A methionine on one helix of the target, a HEAT repeat domain-containing protein, lies near a pair of tyrosines in a site otherwise rich in acidic side chains. The starting design, a 76-residue minibinder, covers it with helices 1 and 3. Everything said here about structure and binding comes from computational prediction, not measurement.

Target: MEKINDLNEAKNLLEKYLDKKISVNKLKKSYFIDDIKFIKEELEKAYLFKNKTKLDILFWLIFTFDLYSEEFINILCKISKEEWHERHEDIAIYFMEMELPSTVECLYELAISDFEKYRDDEYCQLVEKCCYALGAIGTEEAKEKLKLLDKSDKDIIQEHVADTFEMYKLS

Starting binder: MSEEERRRYKIRELLAAFLRYLLRRGEADEFVEGVREERVRPVSGLSPPMQEFYEMLKRRFGVSPEEFFEILRELV

That methionine is target M167, which meets binder L14, A17, F18, F53 and M56. Each step edits the binder and is compared with the reference, the best design so far. Edits carry forward only when a step produces a new reference.

Step 1. Do S2→W, R20→Y and R24→N make this binder stickier to the target?

Prediction: No, about equally sticky, so the reference stays. Binder R20 and R24 had gripped the target's E97 to E99 stretch. The variant docks differently, with Y20 against target Y31, F32, I33, F38 and L61, and N24 against target F38. Position 2 stays out of contact. Hydrophobic packing may offset the lost polar bonds.

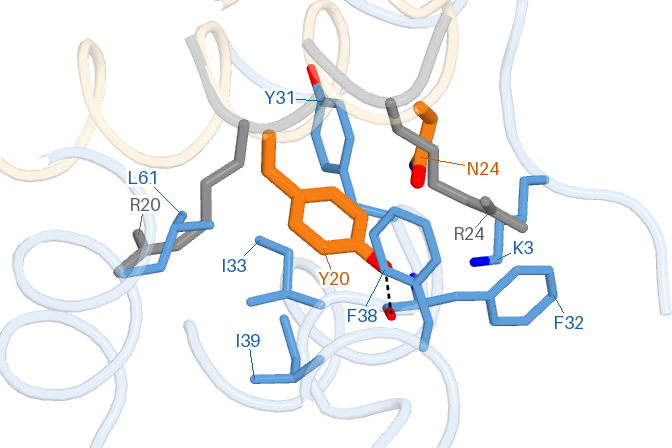
R20→Y and R24→N are overlaid near target Y31, F32 and F38, with old side chains gray, new ones orange and target residues blue. Throughout, dashed lines are the polar contacts of just the one model drawn; a bond that most other predictions lack is treated as absent in the text.

Step 2. Should the combination Y9→E, E52→N and R59→G be avoided?

Prediction: Yes, expected binding drops steeply. The edits remove binder Y9, which hydrogen-bonds to target Q125, E128 and K129, and the charges that pair with target K169 and E166. No reliable docking emerges, and the three losses cannot be weighed separately.

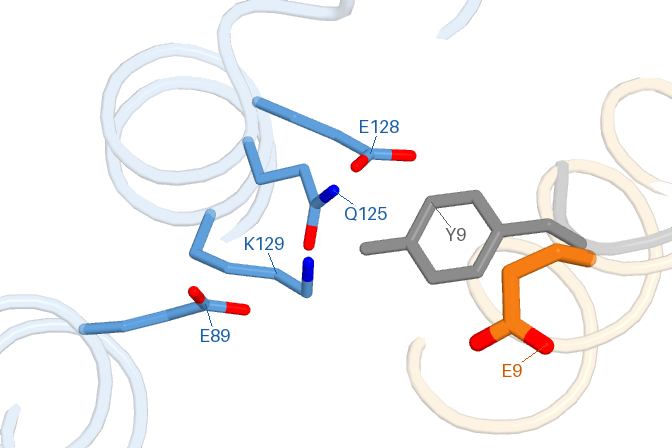
Y9→E is overlaid on the reference pose near target Q125, E128 and K129.

Step 3. What are E30→R and F61→K likely to do to binding?

Prediction: Likely enhance it, and this becomes the reference. Binder F61 had no lasting contact, whereas K61 forms salt bridges with target E159 and D163. Neighbouring binder R60 gives up E159 and settles against target A162, D163 and E166. More positive charge suits this acidic patch, although R30, off the interface, may also contribute.

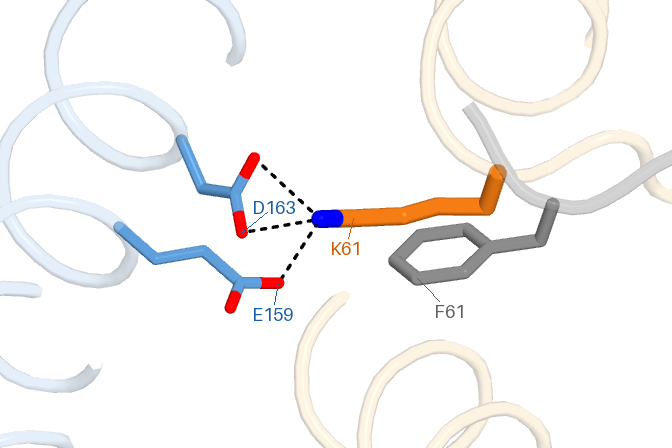
F61→K is shown with target E159 and D163.

Step 4. Do R6→Y and A16→S make the binder stickier?

Prediction: No, it is modelled as much less sticky. Binder R6 had paired with target E122 and leaned on Y123. Y6 instead meets target R87 as the binder shifts, and binder E13 and R60 lose some packing. Position 16 contacts the target in neither form, so its role is unclear.

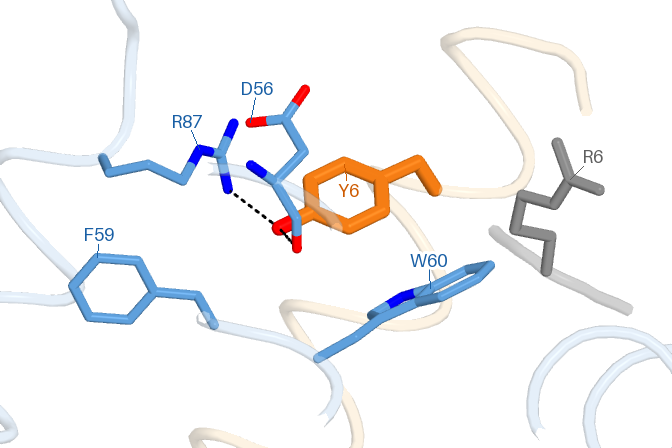
R6→Y is overlaid near target F59, W60 and R87.

Step 5. Should E3→K, F31→D and S44→E be avoided?

Prediction: No, together they boost computed binding and enter the reference. None holds a target contact before or after, so direct contacts do not explain the gain. Elsewhere, binder Y21 and R24 pick up target E99, while binder Y9 and E13 lose some contacts.

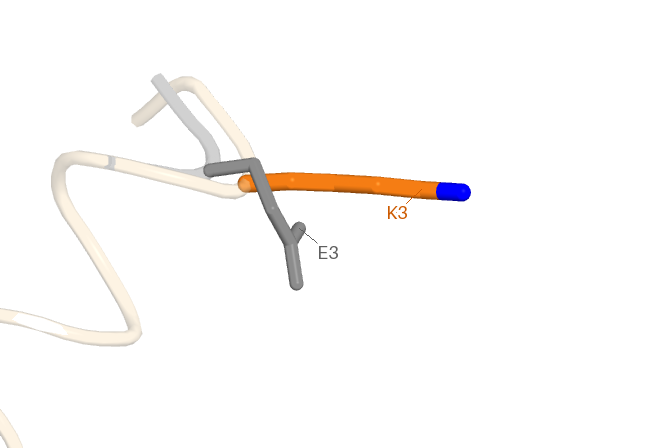
E3→K is shown with no target residue near enough to draw.

Step 6. What are Y21→R and M56→F likely to do to binding?

Prediction: Likely diminish it greatly. Binder Y21 had rested on target E99, A136 and Y168, and binder M56 on target E166 and M167. The variant cannot be placed with confidence. Arginine may substitute poorly for the flat ring, or rigid phenylalanine for the pliable methionine.

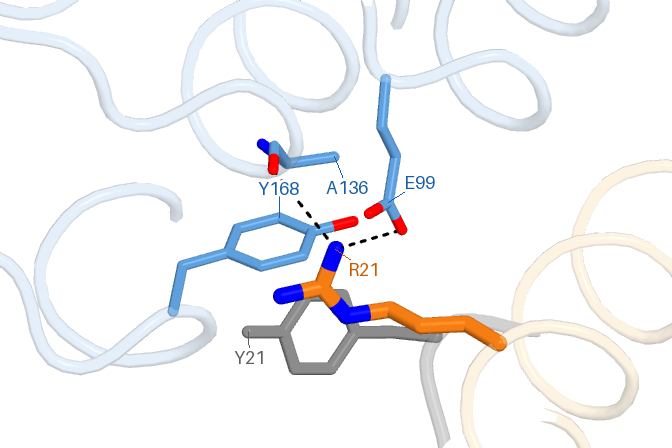
Y21→R is shown with target E99, A136 and Y168.

Step 7. Is the binder stickier with A17→L and Y21→D?

Prediction: No, it is expected to be far less sticky. Binder L17 keeps alanine's contact with target Y132 and adds M96 and M167. The short, charged D21 loses all the tyrosine's contacts, however, and binder R24 lets go of target E99. Losing the ring plausibly outweighs the extra packing.

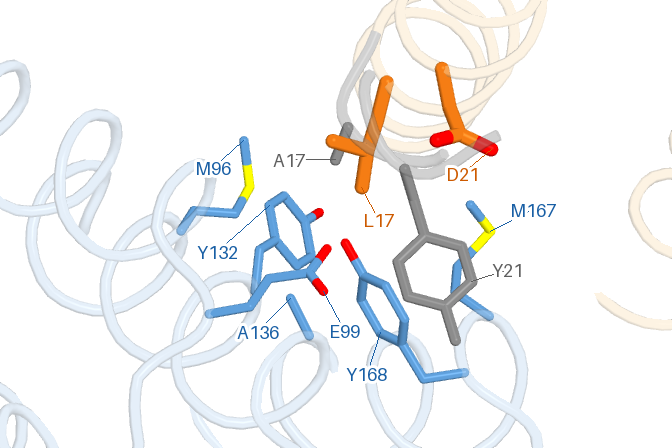
A17→L and Y21→D appear with target M96, Y132, A136 and Y168.

Step 8. Should the set K10→N, Y21→E and R60→M be avoided?

Prediction: Yes, computed binding falls sharply, with no dependable pose. Binder K10 had formed salt bridges with target E128 and D163 and hydrogen bonds with Y132 and H160, and binder R60 had also paired with D163. Removing both positive charges and trading a ring for an acid probably clashes with this negative surface.

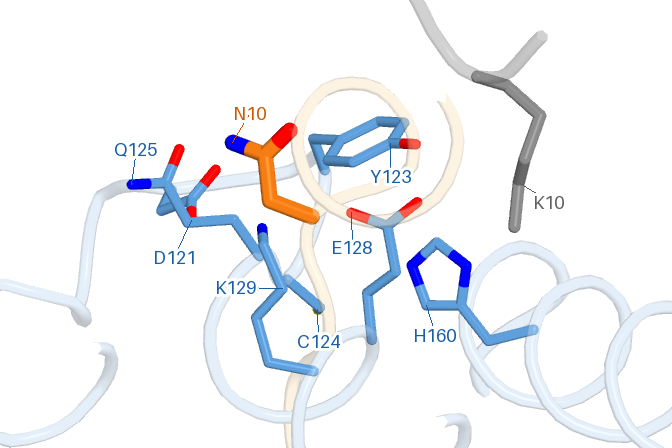
K10→N is overlaid on the reference pose near target Y123, E128 and H160.

Step 9. How are E13→F, A17→F and E52→R likely to affect binding?

Prediction: They likely weaken it severely, and no clear docking is found. Binder E13 and E52 had paired with target K129 and K169. Phenylalanine cannot form a salt bridge, arginine would repel a lysine, and a ring at position 17 may crowd target Y132.

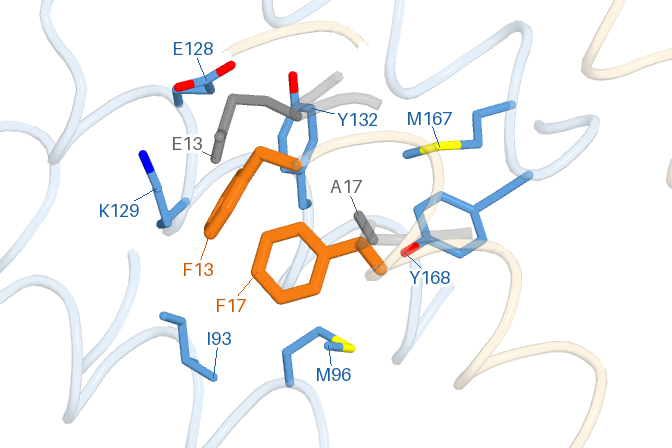
E13→F and A17→F appear with target K129, Y132 and M167.

Step 10. Do A17→F, R24→N and R59→Y make the binder stickier?

Prediction: No, far less sticky in the model. The old residues had engaged target Y132, E97, E99 and E166. The binder now sits differently, and none of the replacements keeps a contact. Added bulk at 17 and the lost arginine salt bridges are both plausible causes.

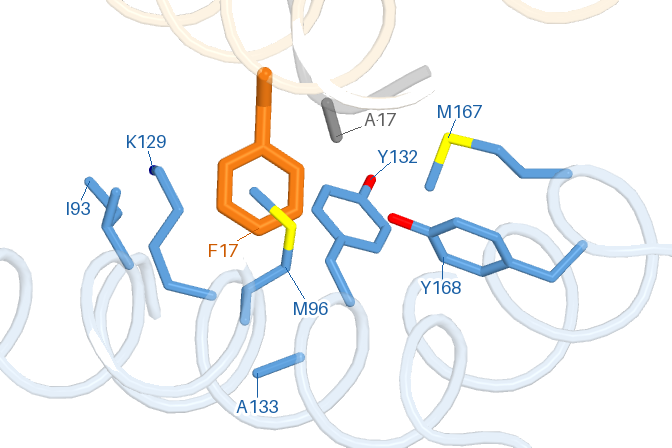
A17→F is shown with target M96, Y132 and M167.

Step 11. Should the pair R6→L and R24→K be avoided?

Prediction: Yes, expected binding drops. Binder position 6 trades its salt bridge with target E122 for packing against Y123. K24 preserves the hydrogen bond to the backbone of target E97 but loses the salt bridge with E99, suggesting that lysine only partly mimics arginine's broad head. Binder K10 also loses its bond to target Y132.

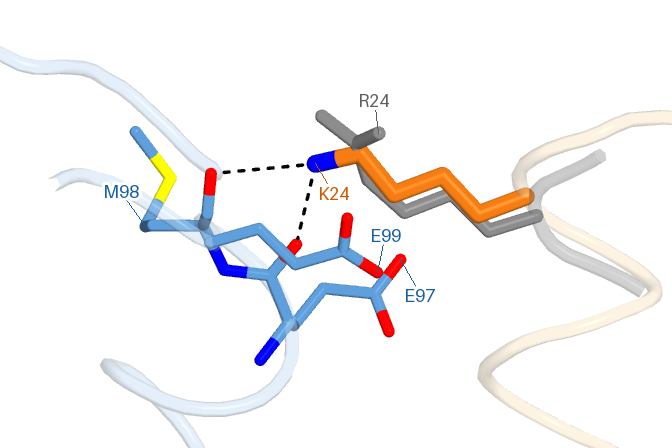
R24→K is shown with target E97, M98 and E99.

Step 12. What are L14→V, R24→G and F53→G likely to do to binding?

Prediction: Likely diminish it greatly, leaving the placement uncertain. Binder L14 and F53 had covered target M167, while binder R24 had held target E97 and E99. Smaller residues probably uncover these spots, and glycines may also loosen the helices.

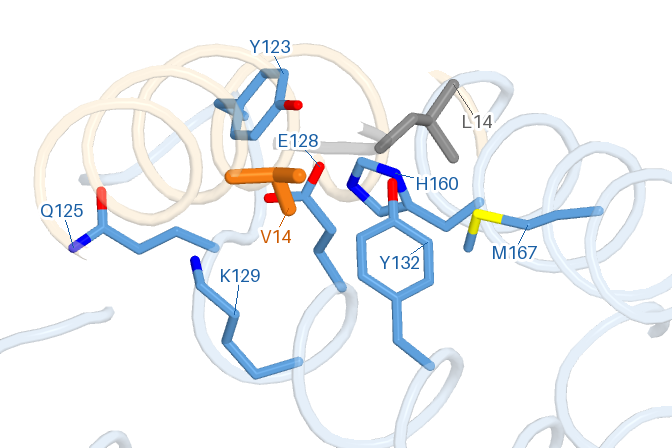
L14→V is overlaid on the reference pose near target Y132 and M167.

Step 13. Is the binder stickier with K10→R, Y21→F and R60→E?

Prediction: No, it is computed to be much less sticky and has no trustworthy pose. Binder E60 puts an acid where arginine had paired with target D163, which should cause repulsion. The milder-looking edits may matter too, since R10 alters a closely bonded site and F21 lacks tyrosine's hydroxyl.

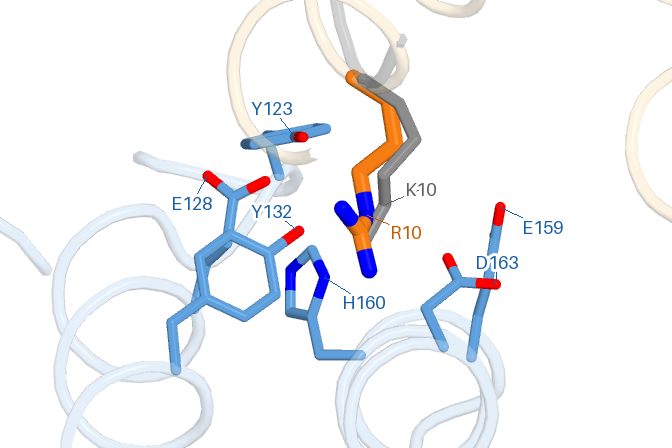
K10→R is overlaid on the reference pose near target E128, Y132, H160 and D163.

Step 14. Should R6→Y, P42→D and P48→D be avoided?

Prediction: No, they boost modelled binding, and all three join the reference. Binder position 6 gives up its salt bridge with target E122 to lay a ring against Y123 and I156. Binder Y9 and E13 regain contacts with target K129, while D42 and D48 stay off the interface. R6→Y fared badly in step 4, so its value appears to depend on the surrounding sequence.

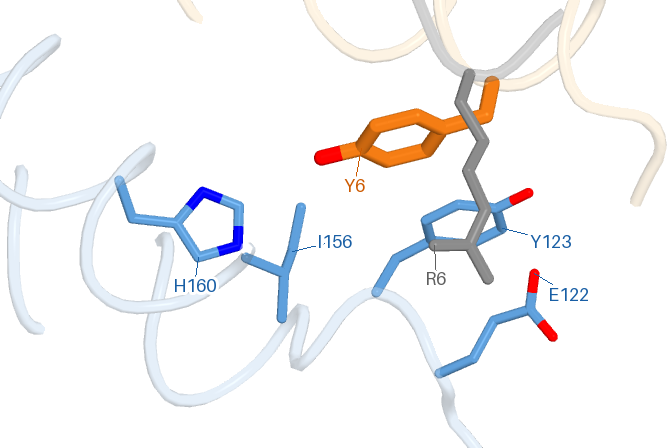
R6→Y is shown with target E122, Y123 and I156.

Step 15. How are K3→E, Y6→F and R60→A likely to affect binding?

Prediction: They likely reduce it by a wide margin. The binder docks another way, with A60 on target F38. Binder position 3 had only grazed target Y123, but position 6 loses its packing there and position 60 its salt bridge with target D163. Every set replacing R60 has fared badly, though none isolates it.

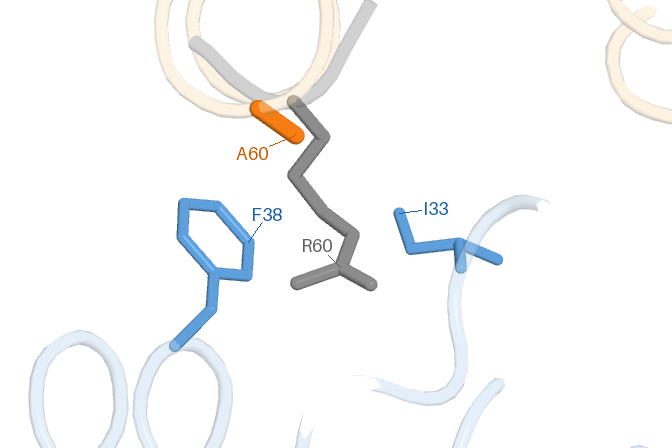
R60→A is overlaid near target I33 and F38.

Step 16. Do Y6→V, K10→R and L14→K make the binder stickier?

Prediction: No, less sticky as modelled. Binder V6 keeps target Y123 but misses I156, and R10 merely rests on Y123, abandoning lysine's polar network. Binder K14 stays against target M167, hydrogen-bonds to Y132 and pairs with D163, perhaps making up part of the loss.

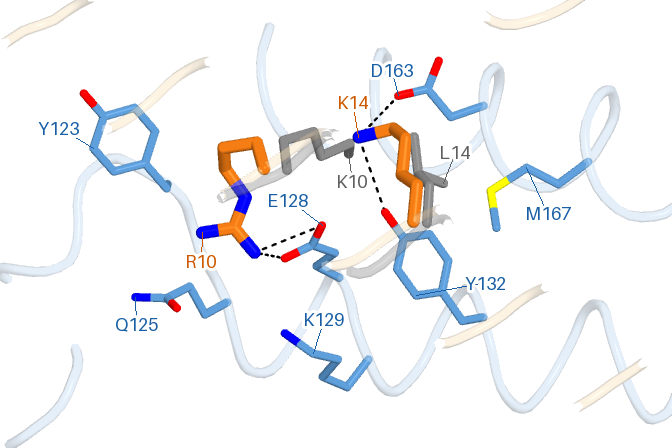
K10→R and L14→K appear with target Y123, Y132, D163 and M167.

Step 17. Should the set S2→Q, L14→I and E52→I be avoided?

Prediction: Yes, computed binding drops. Binder I14, branched nearer the backbone than leucine, misses target Y132. I52 only brushes target K169, where glutamate made a salt bridge. Binder A17 and F53 also slip off target M167, while position 2 grazes target Y123 as before.

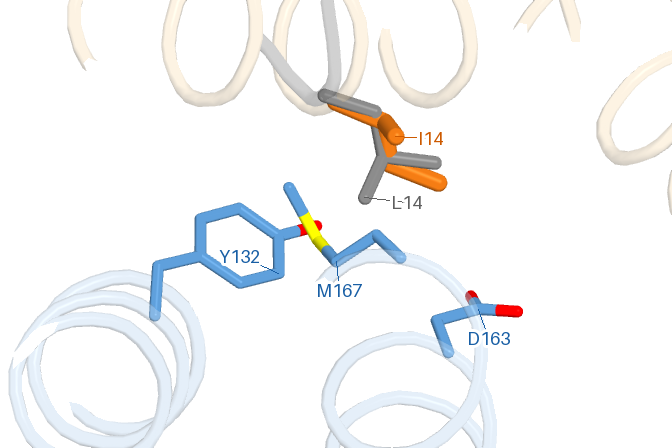
L14→I is shown with target Y132, D163 and M167.

The best design overall comes from step 14. It carries E3→K, R6→Y, E30→R, F31→D, P42→D, S44→E, P48→D and F61→K, and is predicted to bind far better than the start, with a confidently modelled interface.

Final binder: MSKEEYRRYKIRELLAAFLRYLLRRGEADRDVEGVREERVRDVEGLSDPMQEFYEMLKRRKGVSPEEFFEILRELV

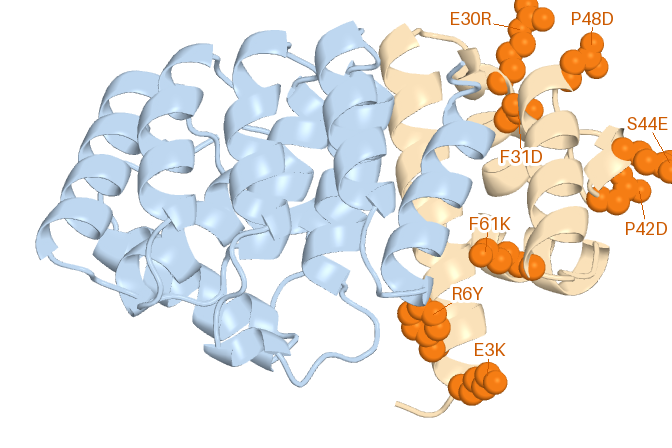
The final complex shows the target in pale blue, the binder in pale orange and the side chains changed from the start as orange spheres.

For this target, the predictions favor a hydrophobic cover over M167, built from binder L14, a small A17, F18, F53 and M56. They favor tyrosine at binder position 21, against target A136 and Y168, and in the final sequence at position 6, against target Y123 and I156. Binder Y9 adds hydrogen bonds to target Q125 and K129.

Around that core, they favor matched charges. Binder K10 bridges target E128 and D163, binder R20, R24 and R25 face target E97 and E99, and binder R59, R60 and K61 meet target E159, D163 and E166. Acids suit binder positions 13 and 52, opposite target K129 and K169. The predictions disfavor removing or reversing these charges, putting a charge at 21, placing phenylalanine at 17 or trimming the core, although each of these lessons is inferred from edits made in groups.